Reshaping an antibody Fv against a Microbacterium helix-turn-helix protein

The surface covered by the antibody ran across neighbouring helices and their loops on an HTH cro/C1-type domain-containing protein from Microbacterium. It offered small hydrophobic side chains, a tyrosine and an exposed aspartate, flanked by arginines. Nothing was measured in a laboratory: all structures and all effects on binding came from computation.

Target sequence: MNITEDAAAMQLLDPSTARRIRERSGLTQVRVAAELDVTPYTVQRWESGTSRPRGGMRLRYARLLASLNAAIPAE

Starting Fv: VH: EVQLVESGGALVQPGRSLRLSCAASGFTSSNGSMHWVRQAPGKGLEWVSGIDIGEDPIGYADSVKGRFTISRDNAKNSLYLQVNSLRAEDTALYYCVKIRFYYDEDNGYIYYPVYWGQGTLVTVSS VL: DIVMTQFPLSLPVTPGEPASISCRSSQSLVDDDDDIFLDWYLQKPGQSPQLLIYLVSNRASGVPDRFSGSGSGTDFTLKISRVEAEDVGVYYCMQSYEPPTFGQGTRLEIK

Predicted structure:
Amino acid sequence: MNITEDAAAMQLLDPSTARRIRERSGLTQVRVAAELDVTPYTVQRWESGTSRPRGGMRLRYARLLASLNAAIPAE
Amino acid sequence: EVQLVESGGALVQPGRSLRLSCAASGFTSSNGSMHWVRQAPGKGLEWVSGIDIGEDPIGYADSVKGRFTISRDNAKNSLYLQVNSLRAEDTALYYCVKIRFYYDEDNGYIYYPVYWGQGTLVTVSS
Amino acid sequence: DIVMTQFPLSLPVTPGEPASISCRSSQSLVDDDDDIFLDWYLQKPGQSPQLLIYLVSNRASGVPDRFSGSGSGTDFTLKISRVEAEDVGVYYCMQSYEPPTFGQGTRLEIK
């Protein structure tokens, strides 16, 4: 992914946006947590806004969300 | 062999501070979350705080908020707990806990190893 | 905080007999995706705790199949189909729906 794609992916880290993308993809918080090697509690807090990803995890989570968002079927 | 070794526990007076450390060894990466769980003598378990690999605290138990600070150093594979304004009720054995939680694509399983150290004892007594 | 309440607190069992431990949460542990954030730990005498069951019913690696978990909402159960001497210890349920909290523990003893 190039820097422009990463910058766009970072916009998906908004808690409500991230939750919506995951839900529309049909994935559980447990499954997303397992993808990132974090506990389900961590993903729950990211989606509620009571915690946020930092460092390299920001990009990993943003890229996952971007991949999921691109895979959501058009209605 | 994977190992978690806690240190920094001591006998201290109320109002004092300590820095607890946990050294993780034998792990192939710093992946996963790290946590402090404490157990007062003869009592049950209490989760204190956790921190993911991104080094932002997941949270703190209400009993320690504002007094305790969790941190980790991924390069050293180490976990820390700064414990300030210690009270008698903070007397406990403090465990370092490392949690991995990941999907094994080859087998289709979620893999959930949880590793515990042996604990470091903090005693707060007048 | 979510309060976790275990029953019984003390459980004397004859070897070879079944055992059952109940855990009740002060609020539902089920999220919108029907995931249930309840785990069970065992602390054997003189040892650190070890994960036994995760997400209600999944056995951790190396845990014998005589251990099983069930439940939903606020009511959860750990069952041991045939108690063995090495099962002695304190059993804790733990929720991770909010900041994690443990039950008070159930001490299983051989009588």
């Amino acid at each position: 992914m190039n820097i422009t794609e990463d910058a766009a992916a970072m916009q998906l880290l908004d808690p409500s946006t991230a939750r919506r993308i995951r839900e529309r993809s049909g994935l559980t918080q447990v499954r997303v947590a397992a993808e990132l090697d974090v506990t389900p509690y961590t993903v729950q807090r990211w989606e509620s806004g009571t915690s946020r990803p930092r460092g390299g995890m920001r990009l990993r989570y943003a890229r996952l969300l971007a991949s999921l968002n691109a895979a959501i079927p058009a209605e | 062999e994977v190992q978690l070794v806690e240190s920094g526990g001591a006998l201290v007076q109320p109002g004092r501070s300590l820095r607890l450390s946990c050294a993780a060894s034998g792990f192939t990466s710093s992946n996963g979350s790290m946590h402090w769980v404490r157990q007062a003598p003869g009592k049950g378990l209490e989760w204190v705080s956790g921190i993911d690999i991104g080094e932002d605290p997941i949270g703190y138990a209400d009993s320690v908020k504002g007094r305790f600070t969790i941190s980790r150093d991924n390069a050293k594979n180490s976990l820390y707990l700064q414990v300030n304004s210690l009270r008698a009720e903070d007397t406990a054995l403090y465990y370092c806990v490392k949690i991995r939680f990941y999907y094994d694509e080859d087998n289709g399983y979620i893999y959930y190893p949880v590793y515990w150290g042996q604990g470091t004892l903090v005693t707060v007594s007048s | 905080d979510i309060v976790m309440t275990q029953f019984p607190l003390s459980l004397p069992v004859t070897p070879g007999e079944p055992a059952s431990i109940s855990c009740r949460s002060s609020q539902s542990l089920v999220d919108d995706d029907d995931d249930i954030f309840l785990d069970w730990y065992l602390q054997k005498p003189g040892q650190s705790p070890q994960l036994l069951i995760y997400l209600v019913s999944n056995r951790a690696s190396g845990v014998p199949d005589r251990f099983s978990g069930s439940g939903s909402g606020t009511d959860f159960t750990l069952k041991i189909s045939r108690v063995e001497a090495e099962d002695v210890g304190v059993y804790y349920c733990m929720q991770s729906y909010e900041p994690p909290t443990f039950g008070q523990g159930t001490r299983l003893e051989i009588k």

Numbering is sequential along each chain and follows no antibody scheme. Binder residues carry VH or VL, and residues without a prefix belong to the target. At the start, CDR-H3 lay over the stretch from V30 to P40, CDR-H2 reached Y41, R45, S51 and R54, and the light chain met R19, R22, T28, V30, P40 and Y41. Each variant was made from, and compared with, the best design up to that point, called the working design.

1. Predicted binding after VH F101->E deteriorated sharply. This CDR-H3 phenylalanine had rested against V30, A33, A34, V38 and P40, with its backbone hydrogen-bonded to D37. The glutamate variant could not be placed on the target with confidence. A charged side chain was probably a poor substitute for a ring on this nonpolar patch, especially beside the acidic D37. The starting Fv remained the working design.

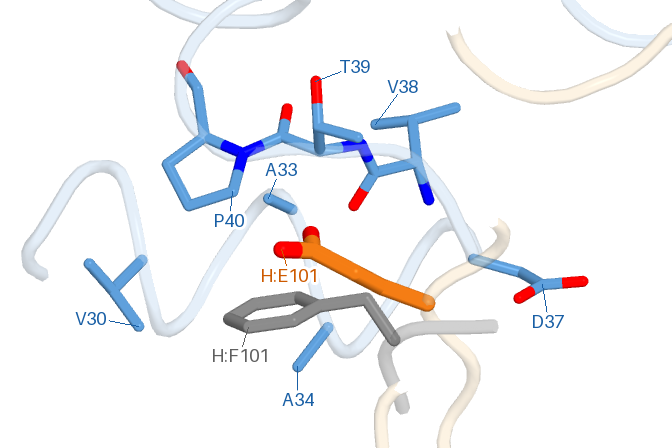
VH F101->E is shown near V30, A34, D37 and P40, with the old side chain gray, the new one orange and target residues blue. Each close-up shows one of several predicted models, with close polar atoms joined by dashes; the text counts only contacts that most of the models share.

2. With VH G54->D, the target was predicted to be held more tightly. The glycine in CDR-H2 had only grazed R54, G55 and M57, whereas the aspartate lay against R54, and nearby VH D52 gained a hydrogen bond to T42. An acid plausibly suited this arginine-rich edge, although it formed no salt bridge. This variant became the working design.

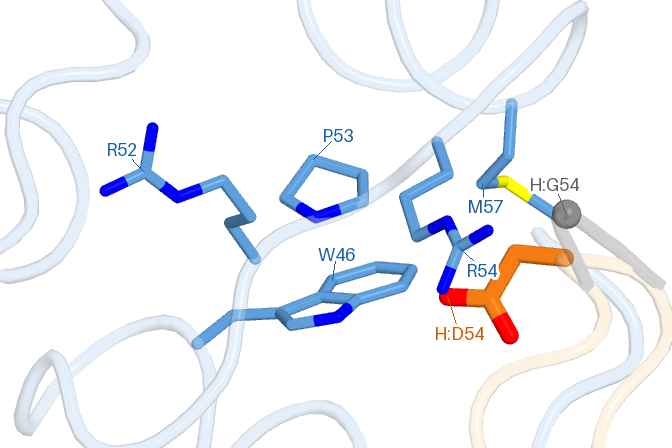
VH G54->D is shown with W46, R52, P53, R54 and M57.

3. VH N107->L appeared to leave predicted affinity much lower. Neither side chain made lasting contact with the target from this CDR-H3 position. Elsewhere, VL D33 lost its hydrogen bond to the Q29 backbone and VL F37 came away from V30. Direct contacts did not explain the result, though a change in loop shape might have. The asparagine stayed.

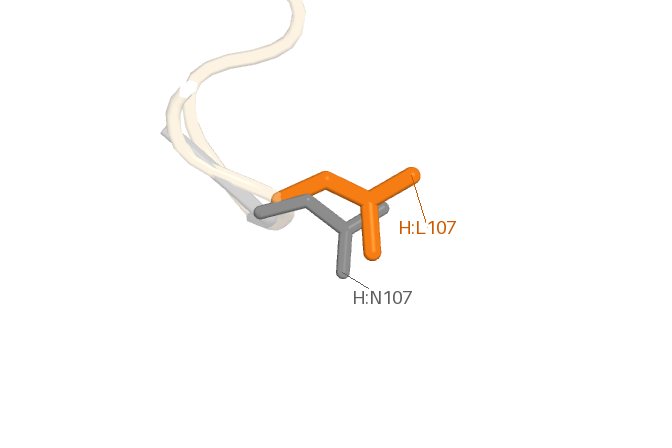
VH N107->L is shown with no target residue near enough to draw.

4. The VH E55->D + VH D56->E + VH F101->W variant looked, in the model, like a worse binder than the working design. VH D55 gave up a marginal contact with R54, and VH E56 exchanged a salt bridge to R45 and a hydrogen bond to S51 for a salt bridge to R54. The tryptophan kept V30, P40 and the backbone bond to D37, but traded A33 and A34 for T39. VH Y103 also lost its backbone hydrogen bond to A34. No single replacement could be blamed, and none was kept.

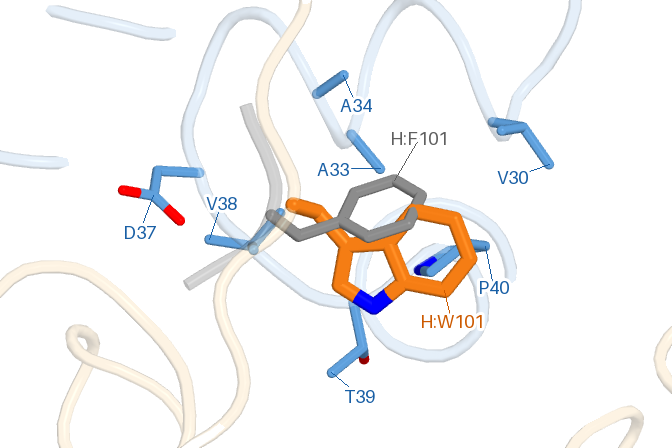
VH F101->W is shown with V30, A33, A34, D37, T39 and P40.

5. The computed outcome of VH G32->A + VH D52->E + VH F101->Y was a large loss of binding. Beforehand, VH G32 in CDR-H1 had skimmed D37, VH D52 had hydrogen-bonded to T42, and VH F101 had covered the nonpolar patch. All three side chains grew, and no reliable complex emerged to show which, if any, had failed to fit. The set was discarded.

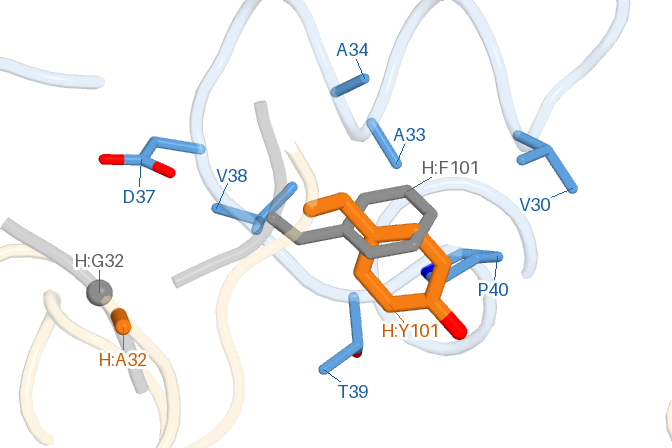
VH F101->Y and VH G32->A are shown with V30, A34, D37, V38 and P40.

6. Modelled binding after VH R100->H deteriorated. The CDR-H3 arginine had formed a salt bridge with D37, while the shorter, mostly uncharged histidine offered a hydrogen bond instead. VH D54 gained hydrogen bonds to W46 and R54, but VH Y103 and VH I110 both lost contact with A34, the latter moving to V30. Losing the charge pair was the likely cost, and the arginine was retained.

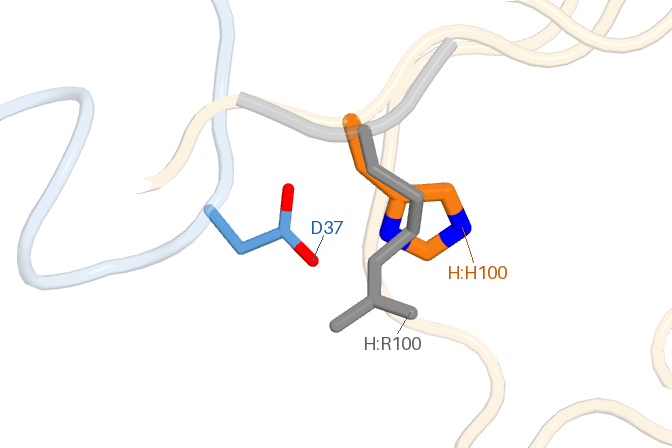
VH R100->H is shown with D37.

7. With VH D56->E, the target was expected to be held about equally tightly. The aspartate had bridged to R45 and hydrogen-bonded to S51, and the longer glutamate paired with R54 instead. With more than one arginine in reach, either acid could apparently find a partner. The working design was unchanged.

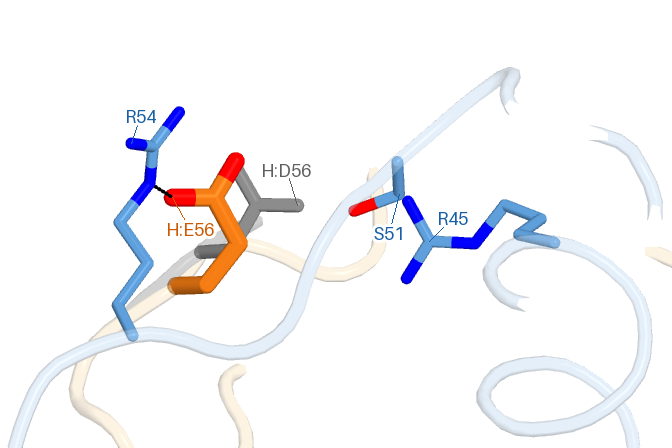
VH D56->E is shown with R45, S51 and R54.

8. VH D52->E seemed to leave predicted affinity roughly where it was. The aspartate in CDR-H2 had engaged only T42. The glutamate kept that bond, reached V38, and hydrogen-bonded to both the side chain and the backbone of T39, while VH D54 gained a bond to the R54 backbone. A richer network did not bring a better result, perhaps because burying a carboxylate has its own cost. The replacement was not adopted here.

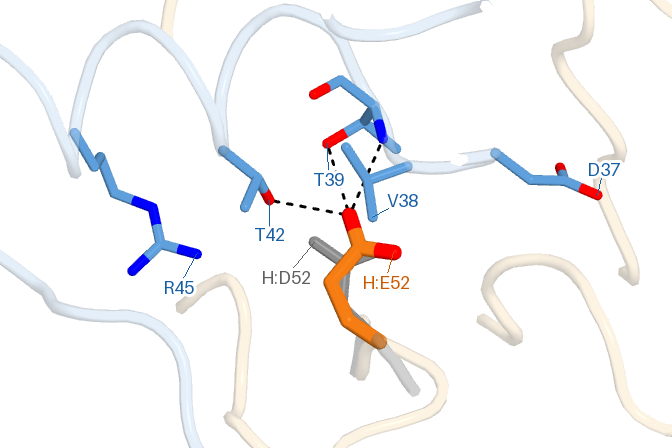
VH D52->E is shown with D37, V38, T39, T42 and R45.

9. The VH S33->H + VH D54->W + VL D33->N variant was modelled as a far worse binder than the working design, and its position on the target was uncertain. Bulky rings replaced a serine close to T39 and the aspartate lying against R54. In CDR-L1, VL D33 had touched T28, bonded to the Q29 backbone and paired with R22, and asparagine lacked the charge for that pairing. Crowding, lost charge or both could have been responsible. All three were dropped.

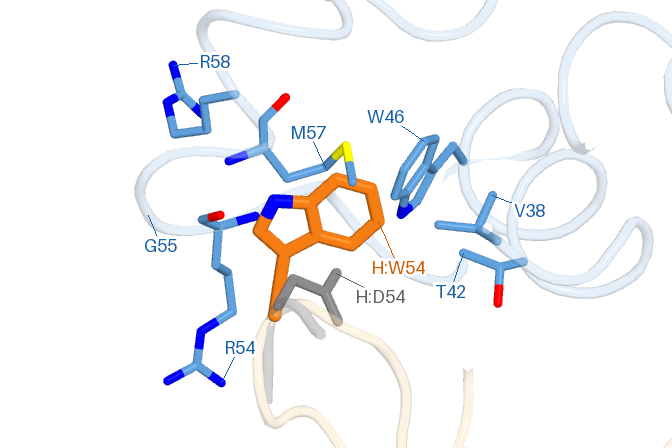
VH D54->W, laid onto the earlier design's pose, is shown with V38, T42, W46, R54 and M57.

10. The predicted outcome of VH N31->R + VH S33->T + VH I110->F was a loss of binding. The arginine turned a simple contact with D37 into a salt bridge, but came near the like-charged R60. The threonine settled against V38 and T39, the phenylalanine spread from A34 to V30 and R31, and VH E105 paired with R31. However, the backbone hydrogen bonds from VH F101 to D37 and from VH Y103 to A34 disappeared. The added bulk may have unseated CDR-H3, and the variant was set aside.

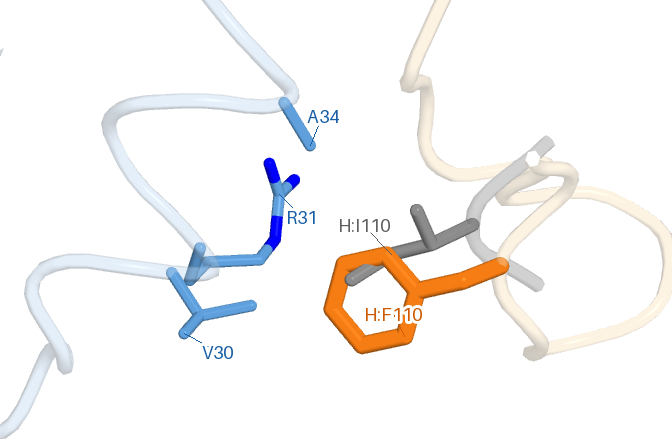
VH I110->F is shown with V30, R31 and A34.

11. Computed binding after VL D35->E deteriorated. Both acids sat against V30 from CDR-L1, so the contacts offered no explanation for the difference. The aspartate stayed.

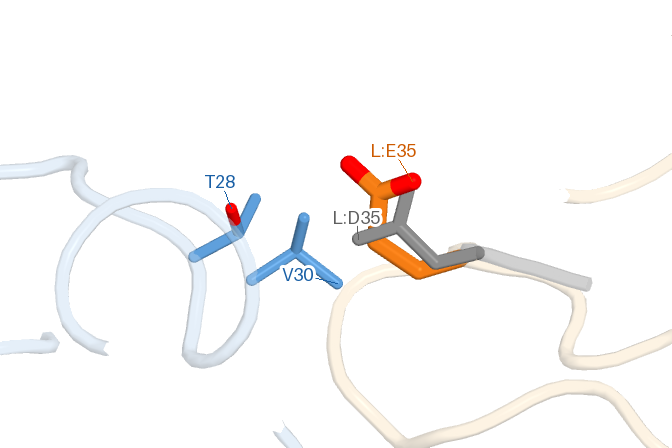
VL D35->E is shown with T28 and V30.

12. With VH D52->E + VH F101->Y + VL D34->G, the target was predicted to be held much more tightly. The glutamate again extended from T42 to V38 and T39. The tyrosine kept P40 and the backbone bond to D37, but left V30, A33 and A34 to lie along D37, V38 and T39. VH I110 moved from A34 onto V30 and R31, VH D54 bonded to the R54 backbone, and VH Y103 lost its bond to A34. VL position 34 had no stable target contact before or after, so any effect of the glycine was presumably indirect. The glutamate alone had been neutral, and the other two were never isolated, so the credit went to the combination. Variant 5 had shared both VH replacements, suggesting that VH G32->A had been harmful there, that VL D34->G was needed, or both. All three replacements entered the working design.

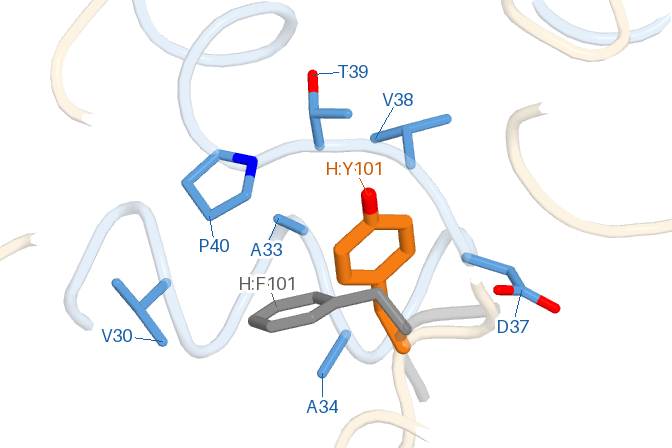
VH F101->Y is shown with V30, A34, D37, V38, T39 and P40.

13. VH E55->D appeared to leave modelled affinity about where it was. The glutamate had only brushed R54, and the aspartate variant made a backbone hydrogen bond to it. This CDR-H2 side chain seemed peripheral, and the glutamate was kept.

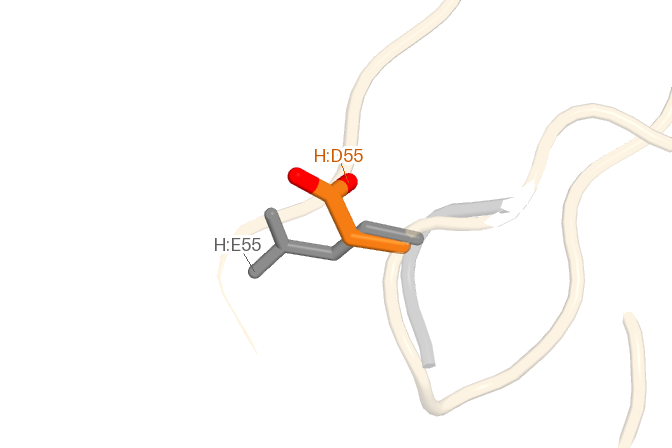
VH E55->D is shown with no target residue drawn.

14. The VH D56->E variant, built on the newer working design, was predicted to be neither a better nor a worse binder. The aspartate had engaged R45, S51 and R54, while the glutamate held only R54. As in variant 7, one salt bridge apparently sufficed, and the replacement was not carried forward.

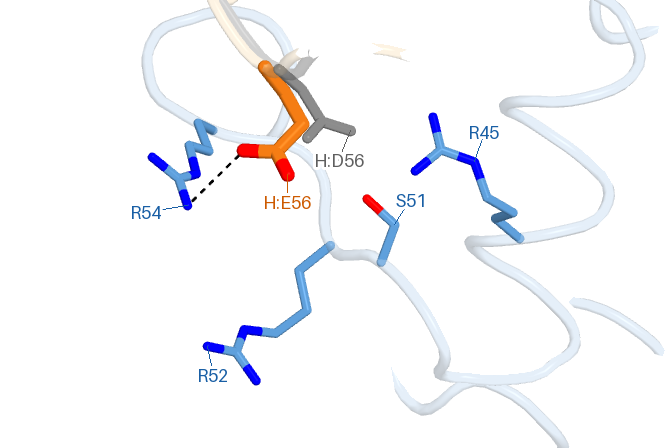
VH D56->E is shown with R45, S51, R52 and R54.

15. The computed outcome of VH S33->T + VL D31->V + VL Y97->V was a large loss of binding. The threonine pressed against V38 and T39, VL V31 shifted from near Q29 onto Q44, and VL V97 hardly reached Y41 or Q44. Despite new contacts elsewhere with R19, A34 and D37, VH E52 lost its bond to the T39 backbone and VH D54 let go of R54. The threonine, also present in variant 10, may have crowded CDR-H2, but it was never tested alone. The working design stood.

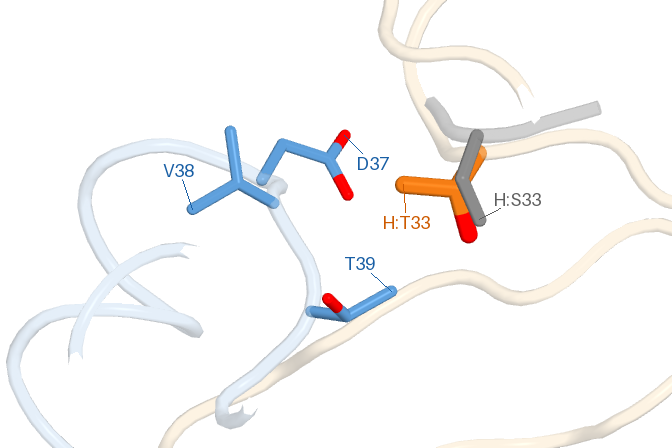
VH S33->T is shown with D37, V38 and T39.

16. Predicted binding after VH D56->E + VH Y101->W + VH I110->V remained comparable. The glutamate again held only R54. The tryptophan preserved the backbone bond to D37 and the contacts from V38 to P40, and added A34, as did the valine alongside V30 and R31. The patch thus seemed able to accept a larger ring, at least with a smaller neighbour, so tryptophan was not necessarily the fault in variant 4. None of the three was adopted.

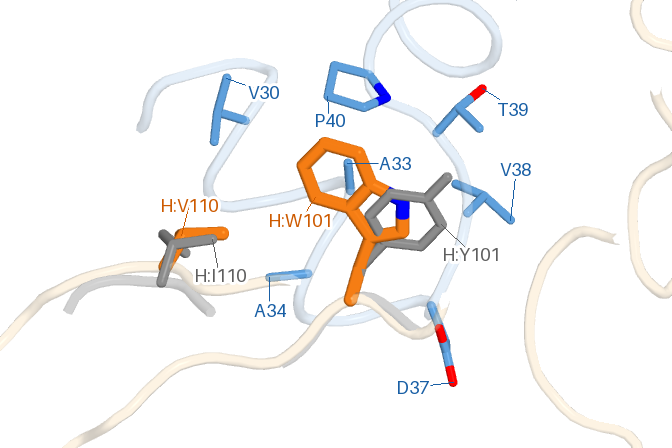
VH Y101->W and VH I110->V are shown with V30, A34, D37, V38, T39 and P40.

17. With VL Y97->R, the target was expected to be held about as tightly as before. The CDR-L3 tyrosine had scarcely met Y41, and the arginine hydrogen-bonded to Q44. A polar bond at the rim probably offered little advantage over bonding to water, and the tyrosine stayed.

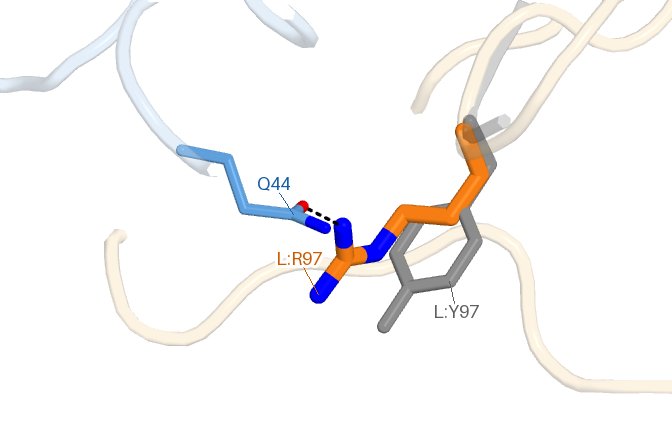
VL Y97->R is shown with Q44.

The best design overall was variant 12, carrying VH D52->E + VH G54->D + VH F101->Y + VL D34->G. Its interface was modelled with confidence, and its predicted binding was far better than that of the starting Fv.

Final Fv: VH: EVQLVESGGALVQPGRSLRLSCAASGFTSSNGSMHWVRQAPGKGLEWVSGIEIDEDPIGYADSVKGRFTISRDNAKNSLYLQVNSLRAEDTALYYCVKIRYYYDEDNGYIYYPVYWGQGTLVTVSS VL: DIVMTQFPLSLPVTPGEPASISCRSSQSLVDDDGDIFLDWYLQKPGQSPQLLIYLVSNRASGVPDRFSGSGSGTDFTLKISRVEAEDVGVYYCMQSYEPPTFGQGTRLEIK

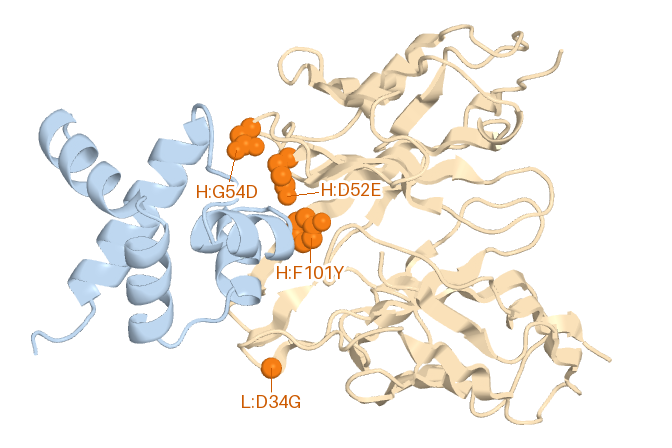
The final complex is shown with the target pale blue, the binder pale orange and the side chains that differ from the start as orange spheres.

For this target, the predictions favored an aromatic ring at VH 101 over the D37 to P40 stretch, with its backbone bonded to D37, and an arginine at VH 100 to pair with that aspartate. They favored an acidic CDR-H2: aspartate at VH 54 against R54, either acid at VH 56, and glutamate at VH 52 reaching T39 and T42, the last as part of a set with VH Y101 and VL G34. Around this core, the best model placed VH I110 on V30 and R31, VH Y103 on R31, VL F37 on V30 and P40, VH I58 and VL P99 on Y41, and VL D33 in a salt bridge with R22.

The predictions argued against glutamate at VH 101 or VL 35, histidine at VH 100 and leucine at VH 107. Larger side chains at VH 32 and VH 33, and tryptophan at VH 54, were also suspect, although they were tried only in combinations. Extra contacts did not by themselves raise predicted binding, and the favored designs were those that kept both CDR-H3 seated on D37 and CDR-H2 against R54.